Side-chain swaps in an antibody Fv against a phage tail assembly protein

The target is a phage tail assembly protein from Actinomycetes, possibly a single domain of it: MPEKTPQDRKAKDGGHRFTVGGKTYTLPAISEDAAAQIPGGYMYDAAMKPDDDMAQLRLAFATLEAAKPSPAALTALKSLPAPQMLEVIGAWMGESSGSSD

The starting Fv, with heavy and light chains each numbered sequentially, is: VH: EVKLEESGGGLVQPGGSMKLSCVASRFTYDMYAMNWVRQSPEKGLEWVAQIQRLLKFIATHYAESVKGRFTISRDDSKSSVYLQMNNLRAEDTGIYYCTGPKMRNWGQGTLVTVSA VL: DIVMTQAAPSVPVTPGESVSISCRSSKSLLYSDGKNNLYWFLQRPGQSPQLLIYRASNRFSGVPDRFSGSGSGTAFTLRISRVEAEDVGVYYCMQTLEPTRTFGAGTKLELK

The predicted pose of the binder on its target:
């Protein structure tokens, strides 16, 4: 079986770990307070247009900003090539939404 | 590129149950919504169900023809989507595909045959 | 549900000809952002469906430029210039205005 990638690991405190250049960083768990700051229109648009990447990205980036990651984690995340950055964000949001199975 | 593989199909009697699985070769951000689509000679392509990840919530949608009988679910840690099908009818017979939000990638499909 | 109608169940064609395939919707697919929520797919014999056109007129990556989509609101057309043998198969339109997608019944392109 292949090993899990560093981007797939969940931090003990509910945050999401990812690795850049051999160093590990954490995106914080999406708290109730952070979720309350998300514009309702972004949520509505994402839900109603499930094939609209921009609606999803607006929701994702608003969520990232509301979660208030450390400057070091944010800088590391933004240093990744775009596809890899989006994979980290997607995994982070997926862990916060939980599994429906 | 992400590859999708459906499995779990087979022969089942009317009123029976079956669970389909769809496994992606890796998780990607564009799996924020996943769909099941089926195909039969009589109806062609027919959308069946959708599951969305929305922050802390999971949203689901179903075609009217399957509502109350089918349940879509997901496990992002396994890059997987499932379709639980209960109280199956002959008209549910077909090839079942899973596909992403823009329906760019399709698996090979898994055949479900509902016959007495 | 939004009903998608493809009036022609099949269209015979000779290679080199140009053809058009029509699709109508029971409700306007034009959204407030100015985009038409209509996709076109091709399913070749023995293959899974493949995306050709998204949002009525945008070719998906790798789709030859002989395929073009047009239309707005409730009436849409897929045009295939200089049809090739590999273009045979069934063409489907699908609305994406609502999360609950619906397909047309398909139009089979056949060689004469």
């Amino acid at each position: 079986m292949p090993e899990k990638t560093p981007q797939d690991r969940k931090a003990k405190d509910g945050g999401h770990r990812f690795t850049v250049g051999g160093k590990t960083y954490t995106l914080p768990a999406i708290s109730e307070d952070a979720a309350a700051q998300i514009p309702g229109g972004y949520m509505y648009d994402a839900a109603m247009k499930p094939d609209d990447d921009m609606a999803q990205l607006r929701l994702a980036f608003a969520t990232l900003e509301a979660a208030k990651p450390s400057p070091a984690a944010l800088t590391a995340l933004k240093s990744l090539p775009a596809p890899q950055m989006l994979e980290v964000i997607g995994a982070w949001m997926g862990e916060s939404s939980g599994s429906s199975d | 590129e992400v590859k999708l593989e459906e499995s779990g199909g087979g022969l089942v009697q009317p009123g029976g149950s079956m669970k389909l699985s769809c496994v992606a070769s890796r998780f990607t951000y564009d799996m924020y919504a996943m769909n099941w689509v089926r195909q039969s000679p009589e109806k062609g392509l027919e959308w069946v169900a959708q599951i969305q990840r929305l922050l802390k919530f999971i949203a689901t949608h179903y075609a009217e023809s399957v509502k109350g009988r089918f349940t879509i679910s997901r496990d992002d840690s396994k890059s997987s989507v499932y379709l639980q099908m209960n109280n199956l009818r002959a008209e549910d017979t077909g090839i079942y595909y899973c596909t992403g939000p823009k329906m760019r990638n399709w698996g090979q499909g898994t055949l479900v045959t509902v016959s007495a | 549900d939004i009903v998608m109608t493809q009036a022609a169940p099949s269209v015979p064609v000779t290679p080199g000809e140009s053809v058009s395939i029509s699709c109508r919707s029971s409700k306007s697919l034009l959204y407030s952002d100015g985009k038409n929520n209509l996709y076109w797919f091709l399913q070749r014999p023995g293959q899974s469906p493949q995306l050709l056109i998204y949002r009525a007129s945008n070719r998906f990556s790798g789709v030859p430029d002989r395929f073009s989509g047009s239309g707005s609101g409730t009436a849409f057309t897929l045009r295939i210039s200089r049809v090739e043998a590999e273009d045979v198969g069934v063409y489907y339109c699908m609305q994406t205005l609502e999360p609950t997608r619906t397909f047309g019944a398909g139009t089979k392109l056949e060689l004469k």

All structures and binding outcomes here are computed predictions, and none has been measured.

1. The first mutant carries heavy Y32P, in CDR-H1, where the tyrosine lies against target Pro50 and Gln56 and hydrogen-bonds to Asp53. Predicted binding is weaker than for the starting design, which remains the parent sequence. Proline keeps only the Gln56 contact, and heavy Phe27 loses its packing, although other residues move onto target Pro50. The missing ring and hydroxyl probably account for the decline.

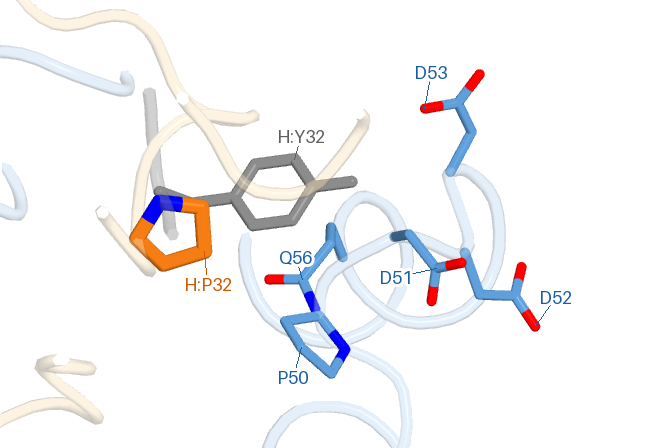
Heavy Y32P beside target Pro50, Asp53 and Gln56, with the old side chain gray, the new one orange and target residues blue. The close-ups each come from a single predicted structure, whose polar contacts are dashed; the description keeps to bonds found in a majority of the models.

2. Heavy F27H is paired with heavy L54D. The phenylalanine, in CDR-H1, rests on target Gly90 and Ala91, while the leucine, in CDR-H2, covers Met43, Ala46 and Ala47. The mutant ranks about level with the parent sequence and is not kept. Histidine retains the packing and bonds to the target Ala91 backbone, whereas aspartate only grazes Met43 and Ser97. A gain may be offsetting a loss, but the swaps are not tested separately.

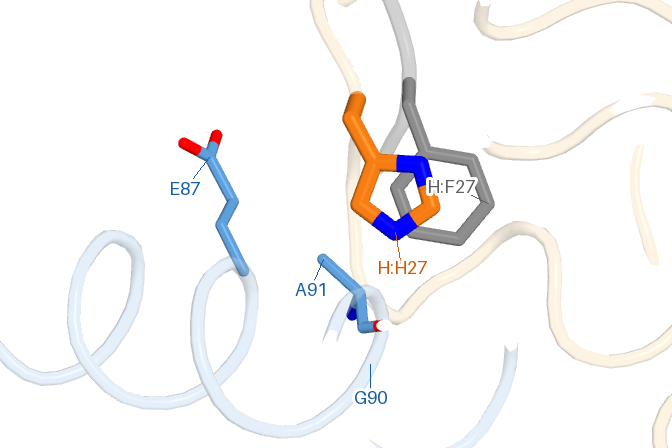
Heavy F27H with target Glu87, Gly90 and Ala91.

3. Heavy Y32I puts a branched aliphatic side chain in place of the tyrosine that meets target Pro50, Asp53 and Gln56. Predicted binding is much weaker, and the swap is discarded. No reliable bound arrangement emerges, so new contacts cannot be described. Like proline, isoleucine offers neither a flat ring nor a hydroxyl, which may be the difficulty.

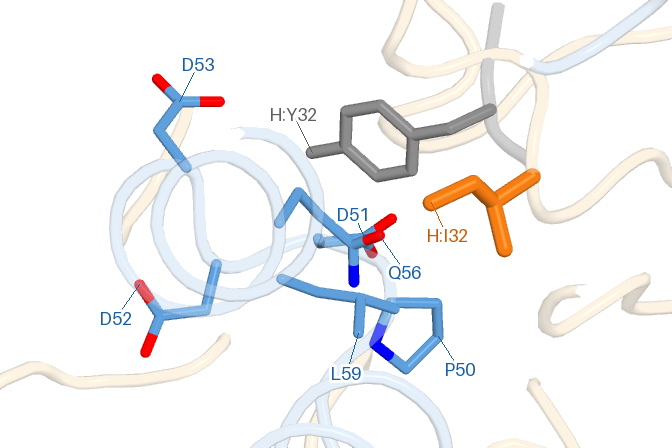
Heavy Y32I with target Pro50, Asp53, Gln56 and Leu59.

4. The next mutant combines heavy F27L, at the contact with target Gly90 and Ala91, and heavy L55I. The old CDR-H2 leucine sits among target Ile38, Met43, Leu59 and Thr63, with a backbone bond to Ser97. The pair is expected to enhance affinity and becomes the parent sequence. Heavy Leu27 touches only Ala91, while heavy Ile55 trades Thr63 for Ile30 and keeps its other partners. Branching near the backbone may suit this largely hydrophobic pocket, though either swap could be responsible.

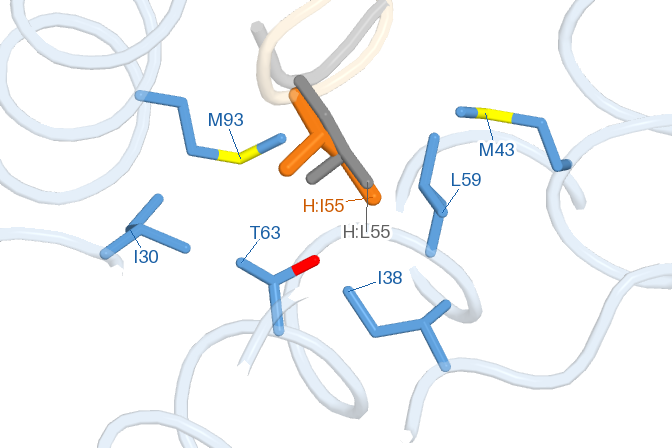
Heavy L55I among target Ile30, Ile38, Met43, Leu59 and Thr63.

5. Light L97E introduces an acid in CDR-L3, where leucine only brushes target Met48 and Lys49. This mutant ranks lower and is set aside. Glutamate forms a salt bridge and a backbone hydrogen bond with Lys49, but light Asn37 and Thr96 lose their bonds to that lysine, and heavy Tyr32 releases target Asp53. The charge pair seems to displace an existing network without repaying the cost.

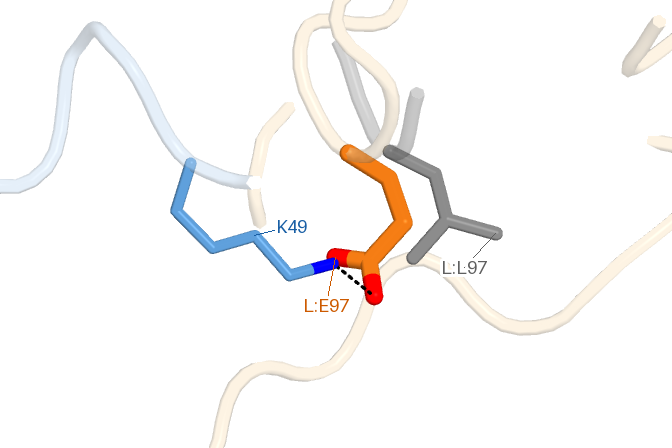
Light L97E beside target Lys49.

6. In heavy P101Y, tyrosine replaces a CDR-H3 proline that lies just within reach of target Pro50 and Asp51. The mutant is predicted to bind far worse and is dropped. The tyrosine presses on Pro50 and bonds to its backbone, but the Fv shifts, and heavy Tyr29 leaves target Gln56, Leu57 and Ala60. There may be too little room here, or the loop may depend on proline's rigidity.

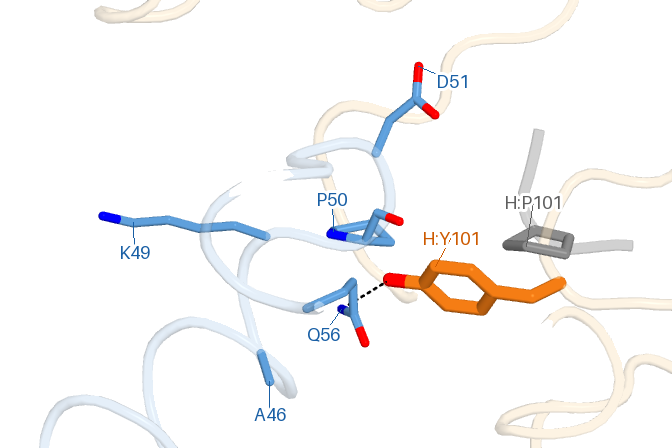
Heavy P101Y with target Lys49, Pro50, Asp51 and Gln56.

7. Heavy Q52H accompanies heavy I55L, a return to the original leucine. The CDR-H2 glutamine contacts target Ala47 and Pro50 and bonds to the Ala47 backbone, while the isoleucine occupies the pocket around Ile38 and Met43. Predicted binding is much weaker, so neither swap is retained. Histidine keeps the packing but bonds to target Gln56 instead, and leucine regains Thr63 while losing Ile30, Leu59 and the Ser97 bond. Both changes plausibly contribute.

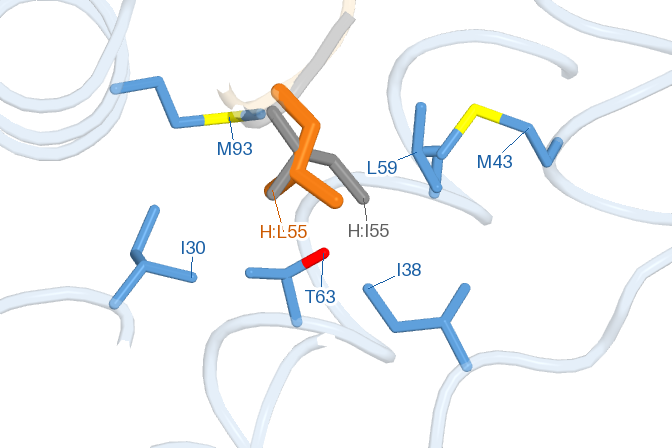
Heavy I55L among target Ile30, Ile38, Met43, Leu59 and Thr63.

8. Heavy Y32N and heavy Q52M alter two residues that meet target Pro50, the tyrosine also bonding to Asp53 and the glutamine to the Ala47 backbone. Together they are expected to reduce affinity sharply, and the parent sequence stands. Asparagine bonds only to target Gln56, while methionine preserves the packing without the hydrogen bond. Heavy Asp30 also ends up near target Asp53, a likely repulsion. The share of each swap is unknown.

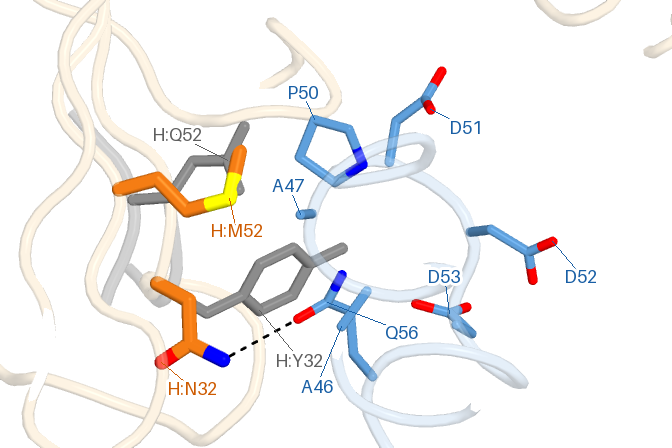
Heavy Q52M and Y32N with target Ala47, Pro50, Asp53 and Gln56.

9. Light R55D reverses a CDR-L2 charge that makes only glancing contact with target Asp51 and Asp52. The mutant ranks far lower and is not adopted. Aspartate finds no stable partner, and heavy Tyr29 loses packing on target Gln56, Ala60 and Gly90. Because charges act at a distance, the arginine probably complements this acidic loop in a way that an acid cannot.

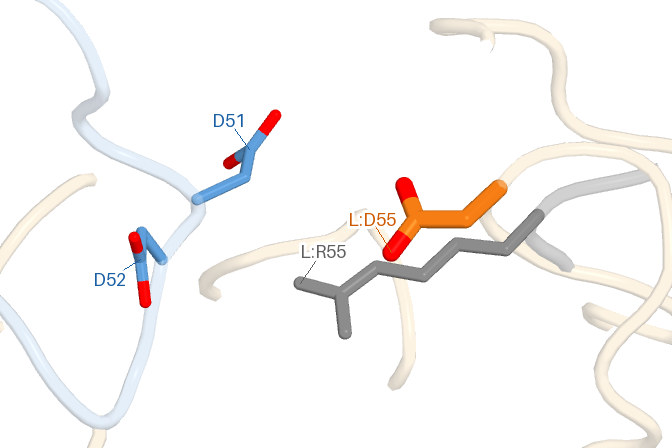
Light R55D near target Asp51 and Asp52.

10. Heavy F57V shrinks a CDR-H2 residue that leans on target Met43. Predicted binding is stronger, and this mutant becomes the parent sequence. Valine itself only skims target Ser97, but heavy Ile55 exchanges Ile30 for Thr63 and Met93, and a backbone bond to Ser97 passes from heavy Ile55 to Leu54. Removing the ring apparently lets the loop settle more favorably.

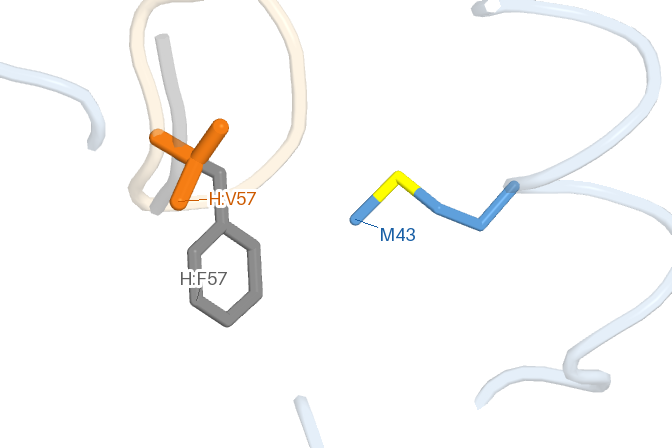
Heavy F57V beside target Met43.

11. Heavy R53H replaces a CDR-H2 arginine that runs along target Met93 and Gly94 and bonds to the Gly90 backbone. The swap is expected to reduce affinity greatly and is left behind. Histidine touches only target Ser97, and heavy Ile55 loses Met43. A short, mostly neutral ring probably cannot match arginine's reach along this helix.

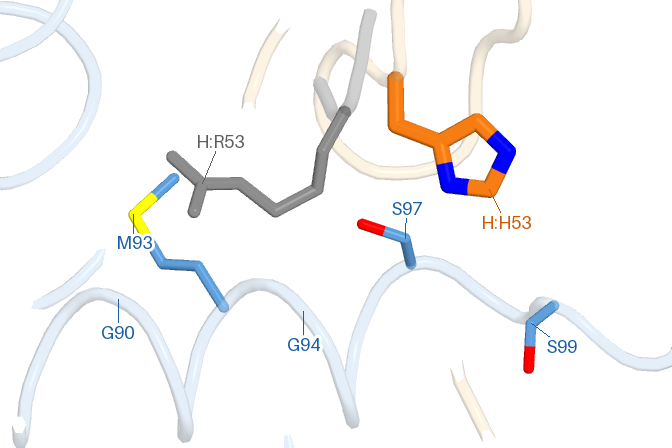
Heavy R53H with target Gly90, Met93, Gly94 and Ser97.

12. Light Y31D places an acid in CDR-L1, where tyrosine lies against target Lys49. The mutant is predicted to bind much worse, leaving the parent sequence unchanged. A salt bridge to Lys49 forms, yet heavy Gln52 slips off target Ala47 and heavy Arg53 off Met93. The ring's broad contact with the lysine chain may position the Fv better than a charge pair does.

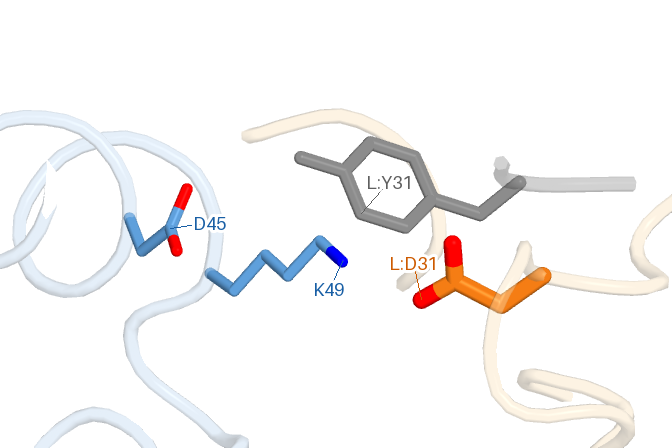
Light Y31D with target Asp45 and Lys49.

13. Heavy Q52N shortens the glutamine at target Ala47 and Pro50, and heavy K56F replaces a CDR-H2 lysine that forms a salt bridge with target Glu32 and hydrogen bonds with Ile30 and Ser97. This combination ranks lower and is not carried forward. Asparagine bonds to the target Ala46 backbone but loses the glutamine's packing, while phenylalanine settles on Ala35 and Met43. The new hydrophobic contact seems insufficient to cover the combined losses.

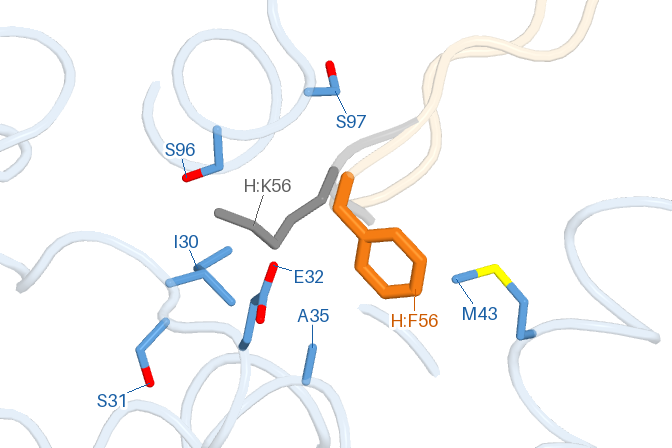
Heavy K56F with target Ile30, Glu32, Ala35, Met43 and Ser97.

14. Two tyrosines change in heavy Y32F with light Y31K. The heavy one now bonds to the target Pro50 backbone as well as Asp53, and the light one rests on Lys49. Predicted binding is far weaker, and both tyrosines stay. Phenylalanine relocates to target Gly90 and Met93, and the new lysine scarcely reaches Lys49. The hydroxyl may be what holds the heavy ring in place, although facing lysine with lysine could also explain the result.

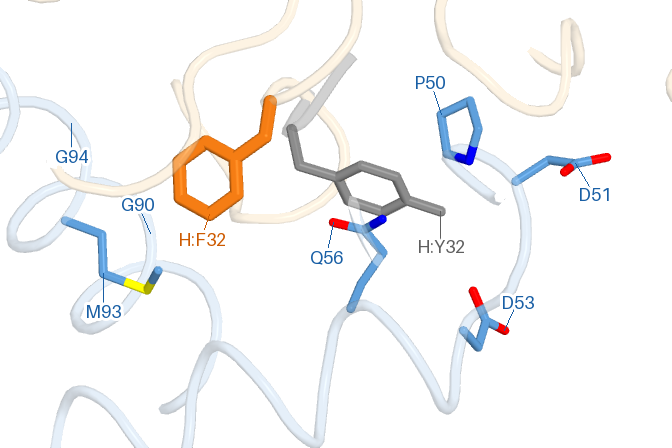
Heavy Y32F with target Pro50, Asp53, Gln56, Gly90 and Met93.

15. Heavy V57T puts a polar residue of similar shape in place of the valine that skims target Ser97. Predicted binding is essentially unchanged, and valine is retained. Threonine makes the same faint contact, though heavy Lys56 loses its backbone bond to Ser97. Size appears to matter more than polarity here.

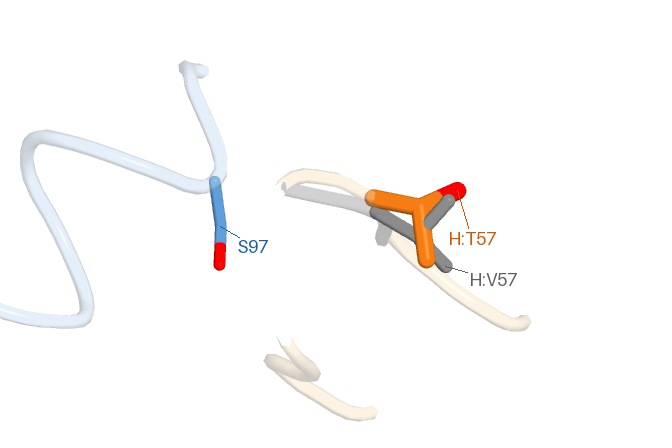
Heavy V57T near target Ser97.

16. Heavy I55F is combined with light R101Y. The isoleucine contacts target Ile38, Met43, Leu59, Thr63 and Met93, and the CDR-L3 arginine forms a salt bridge with Asp51. The mutant ranks far below the parent sequence and is abandoned. Its placement on the target is too uncertain to assign contacts. An overfilled pocket, the removed charge or both could be the cause.

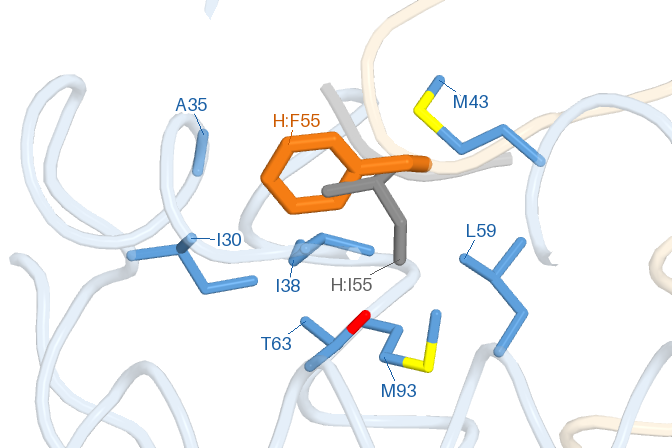
Heavy I55F among target Ile38, Met43, Leu59, Thr63 and Met93.

17. Heavy P101L tries an aliphatic side chain at the proline bordering target Pro50 and Asp51. It is predicted to bind far worse, so proline remains. Leucine takes up contact with Pro50, while heavy Tyr32 and Gln52 lose theirs and Tyr32 also releases target Asp53. As with tyrosine at this position, the larger residue seems to disturb more useful contacts.

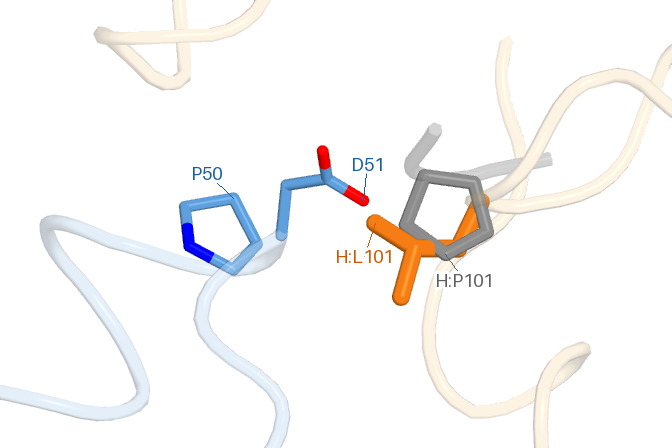
Heavy P101L beside target Pro50 and Asp51.

18. Heavy I55V trims a methyl group from the residue enclosed by target Ile38, Met43, Leu59, Thr63 and Met93. The swap is expected to enhance affinity and is kept. Valine gives up Met93 but holds the rest. A compact branched residue may sit more comfortably here, although the contacts alone do not explain the gain.

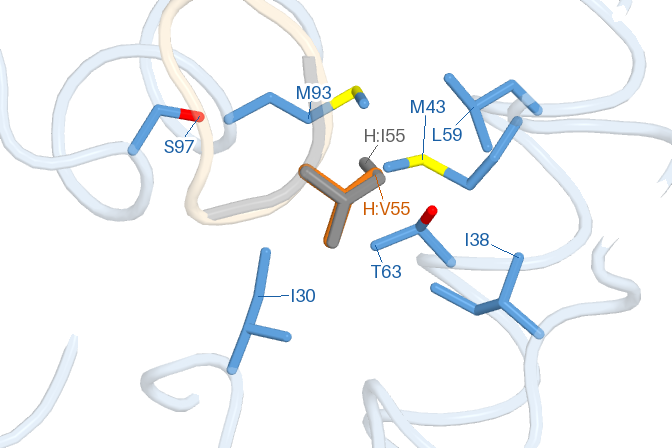
Heavy I55V among target Ile38, Met43, Leu59, Thr63 and Met93.

The best design overall carries heavy F27L, L55V and F57V. It ranks far above the starting design, and its interface is modelled with confidence.

Its sequence is: VH: EVKLEESGGGLVQPGGSMKLSCVASRLTYDMYAMNWVRQSPEKGLEWVAQIQRLVKVIATHYAESVKGRFTISRDDSKSSVYLQMNNLRAEDTGIYYCTGPKMRNWGQGTLVTVSA VL: DIVMTQAAPSVPVTPGESVSISCRSSKSLLYSDGKNNLYWFLQRPGQSPQLLIYRASNRFSGVPDRFSGSGSGTAFTLRISRVEAEDVGVYYCMQTLEPTRTFGAGTKLELK

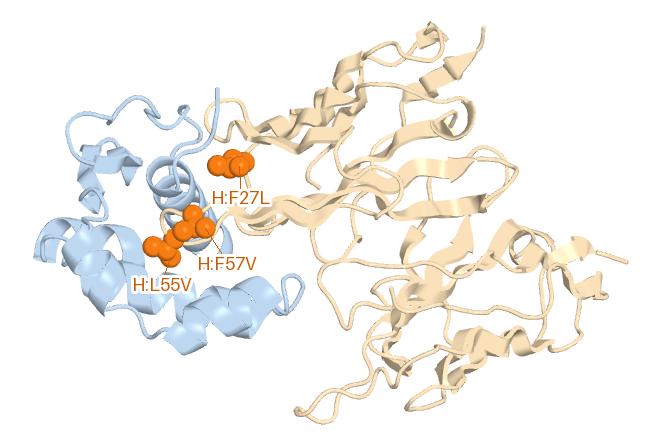
The final complex, with the target pale blue, the binder pale orange and side chains that differ from the start as orange spheres.

Against this target, the predictions favor a compact CDR-H2. Heavy position 55 does best with valine in the pocket of target Ile38, Met43, Leu59 and Thr63, and heavy position 57 prefers valine or threonine to phenylalanine. Heavy Arg53 supplies a long side chain along target Met93 and Gly94. The evidence for heavy Gln52 at target Ala47, heavy Lys56 at Glu32 and heavy Leu27 at Ala91 is less direct, since these positions change only in paired swaps.

Around target Lys49 to Asp53, the predictions favor keeping the original residues: heavy Tyr32 with its ring and hydroxyl, light Tyr31 against the lysine, and proline at heavy position 101. Positive charge suits the target's aspartates, with light Arg55 nearby and light Arg101 and heavy Lys102 forming salt bridges. Heavy Tyr29 spans target Gln56, Ala60 and Gly90, and several lower-ranking mutants loosen that contact. The changes to avoid are bulk at heavy position 101, an acid at light position 55, and acids placed against target Lys49, which form salt bridges yet weaken predicted binding.